Scientist: The surface this antibody Fv covers is a stretch of loop and a neighboring strand on the disintegrin domain of mouse ADAMTS15. I number each chain sequentially, with HC for heavy and LC for light.

The target is: SKPITLPEDLPGTSYSLSQQCELAFGVGSKPCPYMQYCTKLWCTGKAKGQMVCQTRHFPWADGTSCGEGKFCLKGACVERHNPNKYRV

The starting antibody is: VH: QVQLVQSGAEVKKPGASVKVSCKASGYTFTDSYIHWVRQAPGQGLEWMGYIDAKNGFANYHQNFKDRVTMTRDTSISTAYMELSRLRSDDTAVYYCARADAKKIPEGTFDPWGQGTTVTVSS VL: DIVMSQSPSSLSASVGDRVTITCKSSQSLYDPLKGKNRLAWYQQKPGKSPKLLIYWADKLESGVPDRFSGSGSGTDFTLTISSLQPEDFATYYCQQNLIPFTFGQGTKLEIK

A model of the two together, with the target as the first chain:
Amino acid sequence: SKPITLPEDLPGTSYSLSQQCELAFGVGSKPCPYMQYCTKLWCTGKAKGQMVCQTRHFPWADGTSCGEGKFCLKGACVERHNPNKYRV
Amino acid sequence: QVQLVQSGAEVKKPGASVKVSCKASGYTFTDSYIHWVRQAPGQGLEWMGYIDAKNGFANYHQNFKDRVTMTRDTSISTAYMELSRLRSDDTAVYYCARADAKKIPEGTFDPWGQGTTVTVSS
Amino acid sequence: DIVMSQSPSSLSASVGDRVTITCKSSQSLYDPLKGKNRLAWYQQKPGKSPKLLIYWADKLESGVPDRFSGSGSGTDFTLTISSLQPEDFATYYCQQNLIPFTFGQGTKLEIK
């Protein structure tokens, strides 16, 4: 089973990175590949008639997963505070 | 045998533009990103950007974004890089390189094209 | 930008020698979702395009001789050639693969 997580009401637990891109830039926007986790949300869009990566310079939503036992908080990938031995 | 074959050497004057082609064979072109990397004489490697062969979306290094355009034509499995307003310090070998887009992207390049020498001199 | 620093800048060695080239990054290249480091090594012979040797820091690319190996984690990485051959004369580059992609400045390996 999944471990108990402290920040279940954070938006990143409810909104996938793709949904975050769509909220920021409109339907059809997708996360760009090769980006650092959490620091800035980079999404596809259109500029000068070409599809490019763009950002509004805000981080991934707080609560977005960035690894086992880790989530984004204010642009940083952090460990969950509760080191529960019976979690997986 | 996966191959990227680039167009021939170019000699340009400052202020001109150059467009380098990169034709792919031996794999499904739309399963890749095509990256462009240049190497000035006696220097190391400098990443310029990439294009997603499937949908044409591109991402450019900040240093080039005002002068570079990357495109592709899926009907002939070919990617293009155009660099405008050339300066003498744009003299370099320009490489295209494949990165796999079908799996979780690794951002590693295999294979590389043979390179295209662009010389900018007055 | 992530700065990639290679050492040494050049070295001379004899056929059969064990050679070690190091690469340091200005920040960790560990990807916690993948459990792997975002680092690759390339070989470039004079007048030729680069050739991929190692990806994910320690995975040998198909067709590359097993005398090549990669190791390291976080910010410190090593390319090792266990028994140097004459065809290994080349310049070697490390590369990190987060945008913007950056390469080390290169290590030129000369055969004595």
């Amino acid at each position: 089973s999944k471990p108990i997580t402290l920040p279940e009401d954070l938006p990143g637990t409810s909104y996938s990175l793709s949904q975050q891109c769509e909220l920021a830039f409109g339907v059809g926007s997708k996360p760009c590949p090769y980006m650092q986790y959490c620091t800035k949300l980079w999404c596809t869009g259109k500029a000068k008639g070409q599809m490019v990566c763009q950002t509004r310079h805000f981080p991934w939503a707080d609560g977005t997963s960035c690894g086992e036992g880790k989530f984004c908080l204010k642009g940083a990938c952090v460990e969950r505070h509760n080191p529960n031995k019976y979690r997986v | 045998q996966v191959q990227l074959v680039q167009s021939g050497a170019e000699v340009k004057k400052p202020g001109a533009s150059v467009k380098v082609s990169c034709k792919a064979s031996g794999y499904t072109f739309t399963d890749s990103y095509i990256h462009w990397v240049r190497q000035a004489p006696g220097q190391g490697l400098e990443w310029m950007g990439y294009i997603d062969a499937k949908n044409g979306f591109a991402n450019y290094h900040q240093n080039f974004k005002d002068r570079v355009t990357m495109t592709r034509d899926t009907s002939i499995s070919t990617a293009y890089m155009e660099l405008s307003r050339l300066r003498s310090d744009d003299t370099a070998v320009y490489y295209c390189a494949r990165a796999d887009a079908k799996k979780i992207p690794e951002g590693t390049f295999d294979p590389w094209g043979q390179g295209t020498t662009v010389t900018v001199s007055s | 930008d992530i700065v990639m620093s290679q050492s040494p800048s050049s070295l001379s060695a004899s056929v059969g020698d064990r050679v070690t080239i190091t690469c340091k990054s200005s920040q960790s290249l560990y990807d916690p979702l993948k459990g792997k480091n975002r680092l690759a090594w390339y070989q470039q012979k004079p007048g030729k395009s680069p050739k991929l040797l190692i990806y994910w820091a320690d995975k040998l690319e198909s067709g590359v001789p097993d005398r090549f190996s990669g190791s390291g984690s976080g910010t410190d990485f090593t390319l090792t050639i266990s028994s140097l051959q004459p065809e290994d004369f080349a310049t070697y580059y490390c590369q990190q693969n987060l945008i913007p992609f950056t390469f080390g400045q290169g290590t030129k390996l000369e055969i004595k």

Colleague: Target Y34, in the loop, sits among side chains from both antibody chains, while CDR-H2 makes backbone hydrogen bonds with M51 and C53 in the target strand. All structures and binding outcomes here are predicted, not measured.

Scientist: What is the expected outcome of the first trial, HC Y50->N with HC G56->D?

Colleague: Probably diminished binding, so the starting design stays. In CDR-H2, HC Y50 lies against target P33 and Y34, while HC G56 grazes target Q50 and M51. The variant cannot be placed reliably, so its contacts offer no explanation.

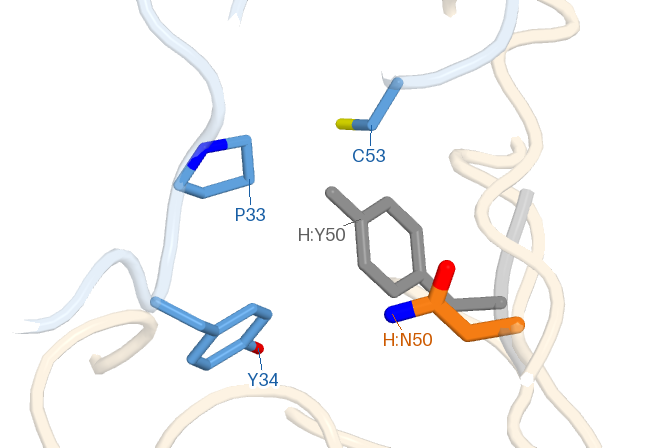
HC Y50->N, with the old side chain gray, the new one orange, and target P33, Y34 and C53 blue. Only one of the repeated predictions is pictured each time, with dashes for its possible hydrogen bonds; the text follows the consensus of the predictions, so the two can differ.

Scientist: Is HC Y50->R deleterious to binding?

Colleague: Yes, severely so in the prediction, and it is dropped. No dependable binding arrangement emerges. A flexible, charged arginine is presumably a poor substitute for a flat ring against target P33 and Y34.

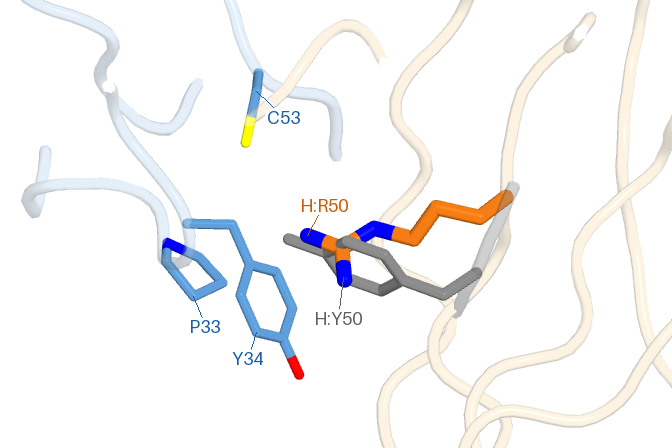
HC Y50->R beside target P33, Y34 and C53.

Scientist: Good or bad for binding: HC A58->V with HC P105->D?

Colleague: Good, as modelled, making this the best design so far. HC V58 keeps the backbone bonds to target M51 and C53 and adds packing against Q50 and V52, plausibly because branched valine suits a strand. In CDR-H3, HC D105 loses proline's contact with target Y34; HC I104 gains one and HC Y33 loses its own. This trial alone cannot divide the credit.

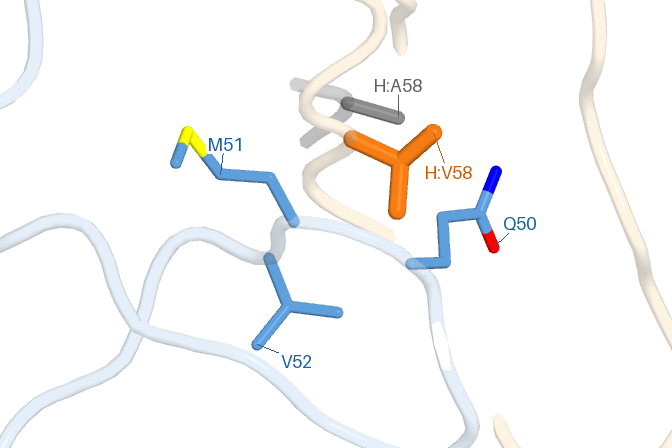
HC A58->V beside target Q50, M51 and V52.

Scientist: What should we expect from HC V58->A with LC L33->Q?

Colleague: Probably weaker binding, so neither is kept. Alanine retains the backbone bonds but loses the packing against target Q50 and V52. In CDR-L1, glutamine trades leucine's contacts with target C66 and G67 for a hydrogen bond to Y37.

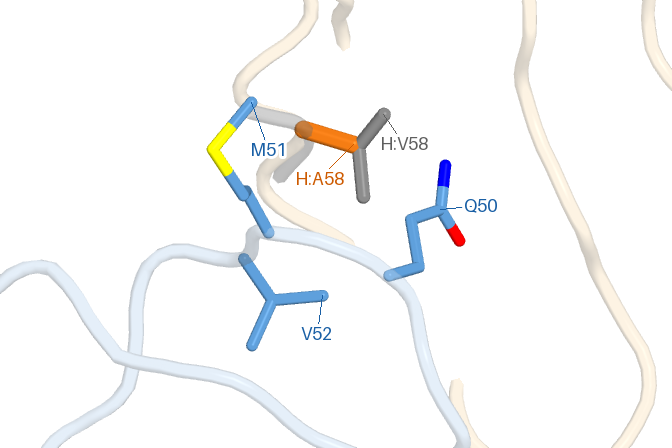
HC V58->A beside target Q50, M51 and V52.

Scientist: Is LC L33->Q deleterious by itself?

Colleague: No, it is predicted to be neutral, and leucine stays. Glutamine still rests against target Y37, and its hydrogen bond may offset the lost packing. That points to HC V58->A as the cause of the previous setback.

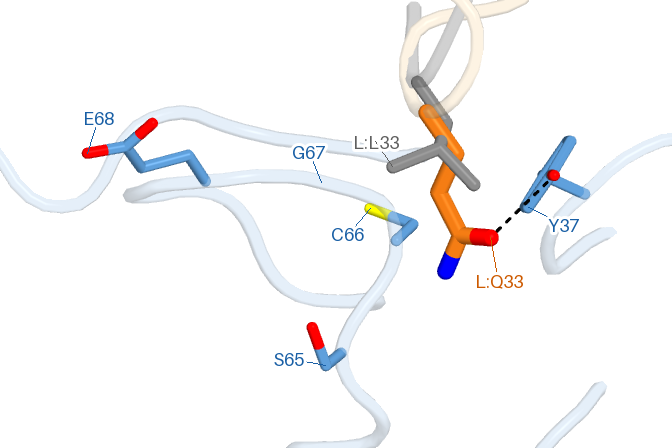
LC L33->Q near target Y37, C66 and G67.

Scientist: Is LC P32->G good or bad for binding?

Colleague: Neither, by prediction, so proline stays. This CDR-L1 proline leans on target Y37 and K70, whereas glycine only brushes Y37 and C66 through E68. The ring's packing seems dispensable.

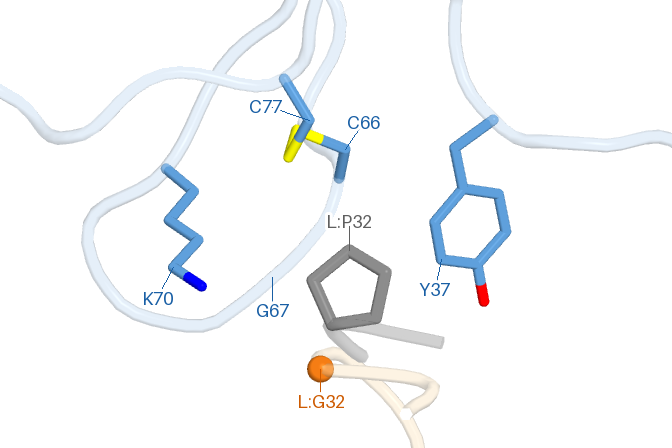
LC P32->G near target Y37, K70 and C77.

Scientist: What is the expected outcome of LC L98->F?

Colleague: Probably improved binding, and it joins the best design so far. Leucine at this CDR-L3 position contacts target Q36, while phenylalanine reaches M35 too. Aromatic rings pack well against methionine, which may explain the gain.

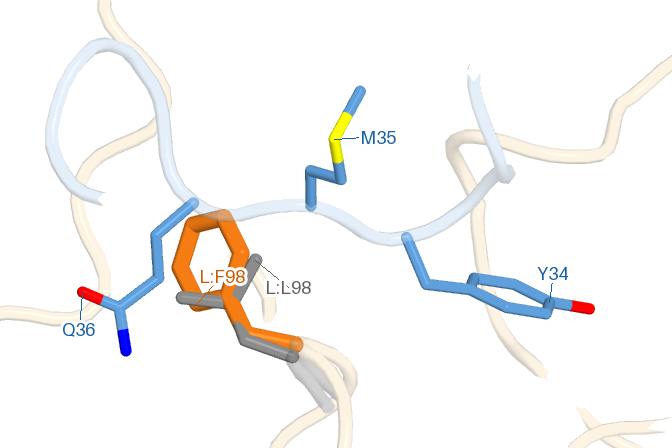
LC L98->F beside target Y34, M35 and Q36.

Scientist: Does HC Y50->M harm binding?

Colleague: Yes, the prediction is worse, so tyrosine stays. Methionine still touches target Y34, but HC H35 loses both its hydrogen bond and its packing with that residue. A ring at HC 50 may help hold target Y34 where the histidine can reach it.

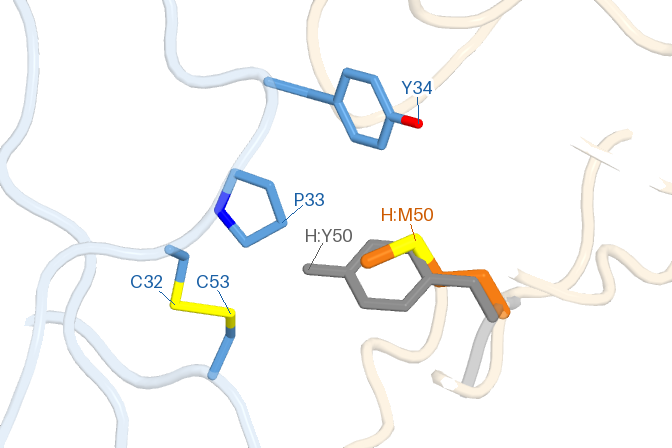
HC Y50->M beside target P33, Y34 and C53.

Scientist: Good or bad: HC F57->V?

Colleague: Good for predicted binding, and it is carried forward. In CDR-H2, valine keeps phenylalanine's contacts with target T44 and M51 and exchanges P33 for V52. LC I99 also picks up target W42. A compact aliphatic side chain seems to fit these strands better than a bulky ring.

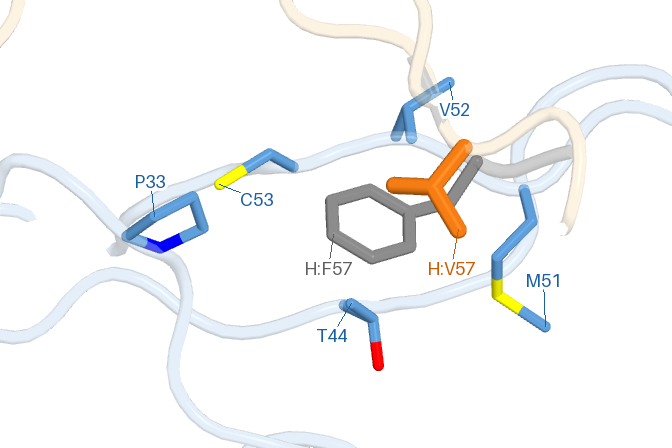
HC F57->V near target P33, T44, M51 and V52.

Scientist: What is HC Y33->F likely to do?

Colleague: Probably leave binding unchanged, so it is not adopted. Either ring at this CDR-H1 position rests on target P33, suggesting that the hydroxyl adds little.

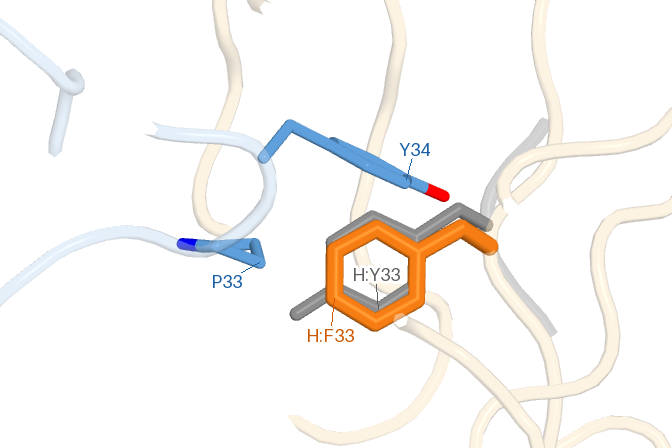
HC Y33->F beside target P33 and Y34.

Scientist: Is HC Y33->F deleterious together with HC V57->G?

Colleague: Yes, the pair is predicted to weaken binding and is dropped. HC F33 still meets target P33, but glycine gives up valine's packing on target T44, M51 and V52, only skimming M51. Since HC Y33->F alone is neutral, glycine is the likely cause, through lost packing or a looser backbone.

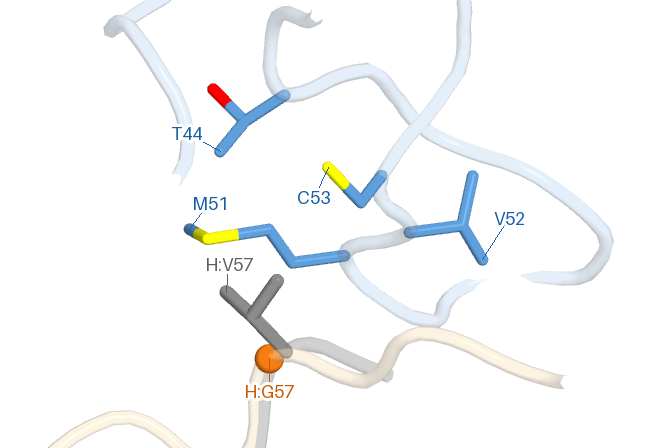
HC V57->G near target T44, M51 and V52.

Scientist: Would LC I99->V be good or bad?

Colleague: Neither, as modelled, and isoleucine stays. Valine in CDR-L3 keeps the packing and backbone hydrogen bond with target Y34, and touches M35 instead of W42. The preserved hold on Y34 may be what counts.

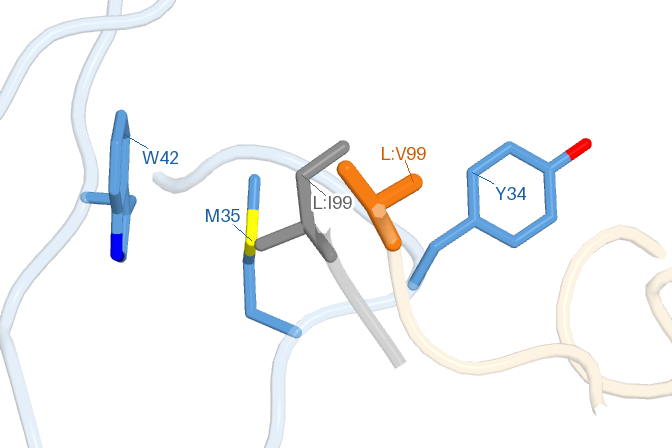
LC I99->V beside target Y34, M35 and W42.

Scientist: What is the expected outcome of HC V58->W with LC F98->H?

Colleague: Probably greatly diminished binding, so both are rejected. Tryptophan keeps the backbone bonds but stops packing against target Q50, and framework residues HC Y60 and HC M70 lose their hydrogen bonds to it, perhaps through crowding. Histidine keeps target Q36 but loses M35. Either mutation, or both, could be responsible.

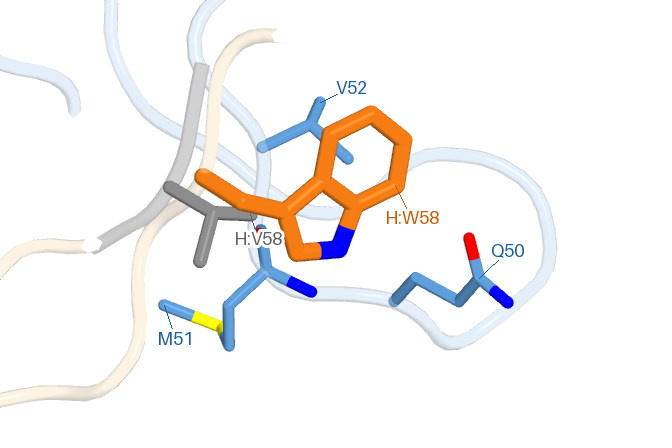
HC V58->W beside target Q50, M51 and V52.

Scientist: Is HC I104->K deleterious?

Colleague: No, it is computed to be neutral, and isoleucine remains. Lysine gives up the contact with target Y34 and finds no lasting partner. HC Y33 now touches that tyrosine, which may compensate.

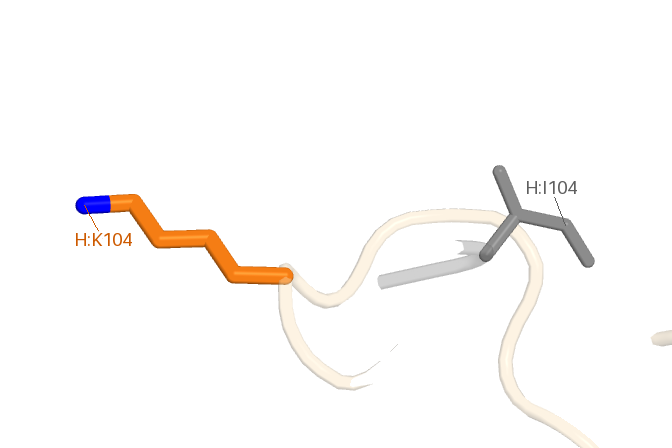
HC I104->K, with the old binder overlaid on the new pose and no target residue close enough to draw.

Scientist: Good or bad for binding: LC Y30->D with LC N97->L?

Colleague: Neither, in the prediction, and the best design so far stands. In CDR-L1, aspartate loses tyrosine's faint contact with target K70. In CDR-L3, leucine only grazes target Y34, as asparagine does. Both positions appear peripheral.

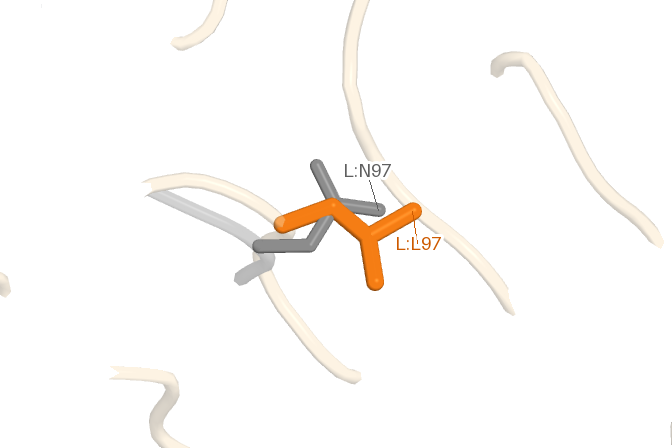
LC N97->L, with no target residue near enough to show.

Scientist: What do we expect from HC Y33->W?

Colleague: Probably diminished binding, so tyrosine stays. Both rings lie against target P33, so the contacts do not explain the loss. Given that phenylalanine is tolerated, tryptophan may simply be too large.

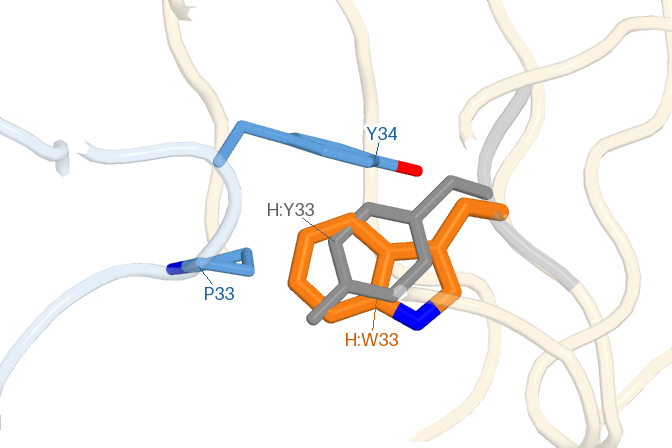
HC Y33->W beside target P33 and Y34.

Scientist: Is HC V57->L with LC I99->F harmful to binding?

Colleague: No, the pair is predicted to be neutral and is not kept. Leucine adds target C53 to valine's contacts, while phenylalanine holds target Y34 and swaps W42 for M35. Among other shifts, LC L33 gains a backbone bond to target C66, but HC V58 loses its bond to target C53 and LC Q27 its bond to target Q36. Gains and losses may cancel.

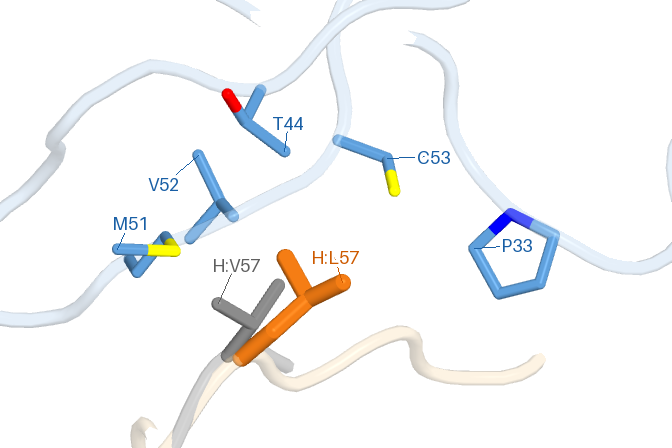
HC V57->L near target T44, M51, V52 and C53.

Scientist: Good or bad: HC Y50->W?

Colleague: Neither, as computed, so tyrosine remains. Tryptophan keeps target Y34 and also reaches P33 and C53, without evident benefit. Set beside the other replacements here, this suggests that an aromatic ring is what matters.

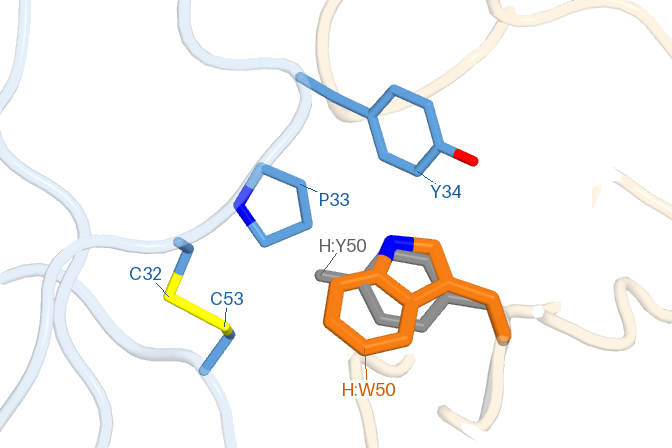
HC Y50->W beside target P33, Y34 and C53.

Scientist: Which design is best overall?

Colleague: The one carrying HC F57->V, HC A58->V, HC P105->D and LC L98->F. Its predicted binding is far better than the starting design's, and its interface is modelled with confidence.

Its sequence is: VH: QVQLVQSGAEVKKPGASVKVSCKASGYTFTDSYIHWVRQAPGQGLEWMGYIDAKNGVVNYHQNFKDRVTMTRDTSISTAYMELSRLRSDDTAVYYCARADAKKIDEGTFDPWGQGTTVTVSS VL: DIVMSQSPSSLSASVGDRVTITCKSSQSLYDPLKGKNRLAWYQQKPGKSPKLLIYWADKLESGVPDRFSGSGSGTDFTLTISSLQPEDFATYYCQQNFIPFTFGQGTKLEIK

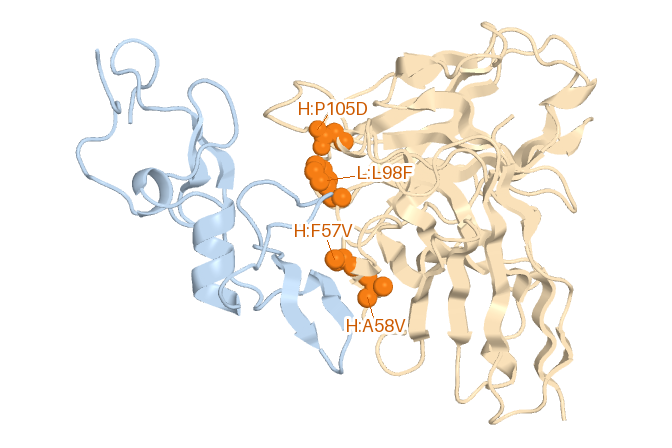
The final complex, with the target pale blue, the antibody pale orange and the changed side chains as orange spheres.

Scientist: So what does this target want from a binder?

Colleague: Along the target strand from Q50 to C53, the predictions favor backbone pairing supported by modest hydrophobic side chains. Valine suits both HC 57 and HC 58, with HC Y60 and the HC M70 backbone hydrogen bonding to target Q50.

At the loop, they favor enclosing target Y34 with an aromatic ring at HC 50, hydrogen bonds from HC H35 and the LC I99 backbone, and packing from LC F101. They also favor phenylalanine at LC 98 against target M35 and Q36, and tyrosine or phenylalanine at HC 33 against target P33. LC 32, LC 33, LC 99 and HC 104 tolerate the replacements tried.

They disfavor arginine or methionine at HC 50, tryptophan at HC 33, glycine or phenylalanine at HC 57, and alanine at HC 58. HC Y50->N with HC G56->D, and HC V58->W with LC F98->H, also look best avoided, though that evidence applies only to the pairs.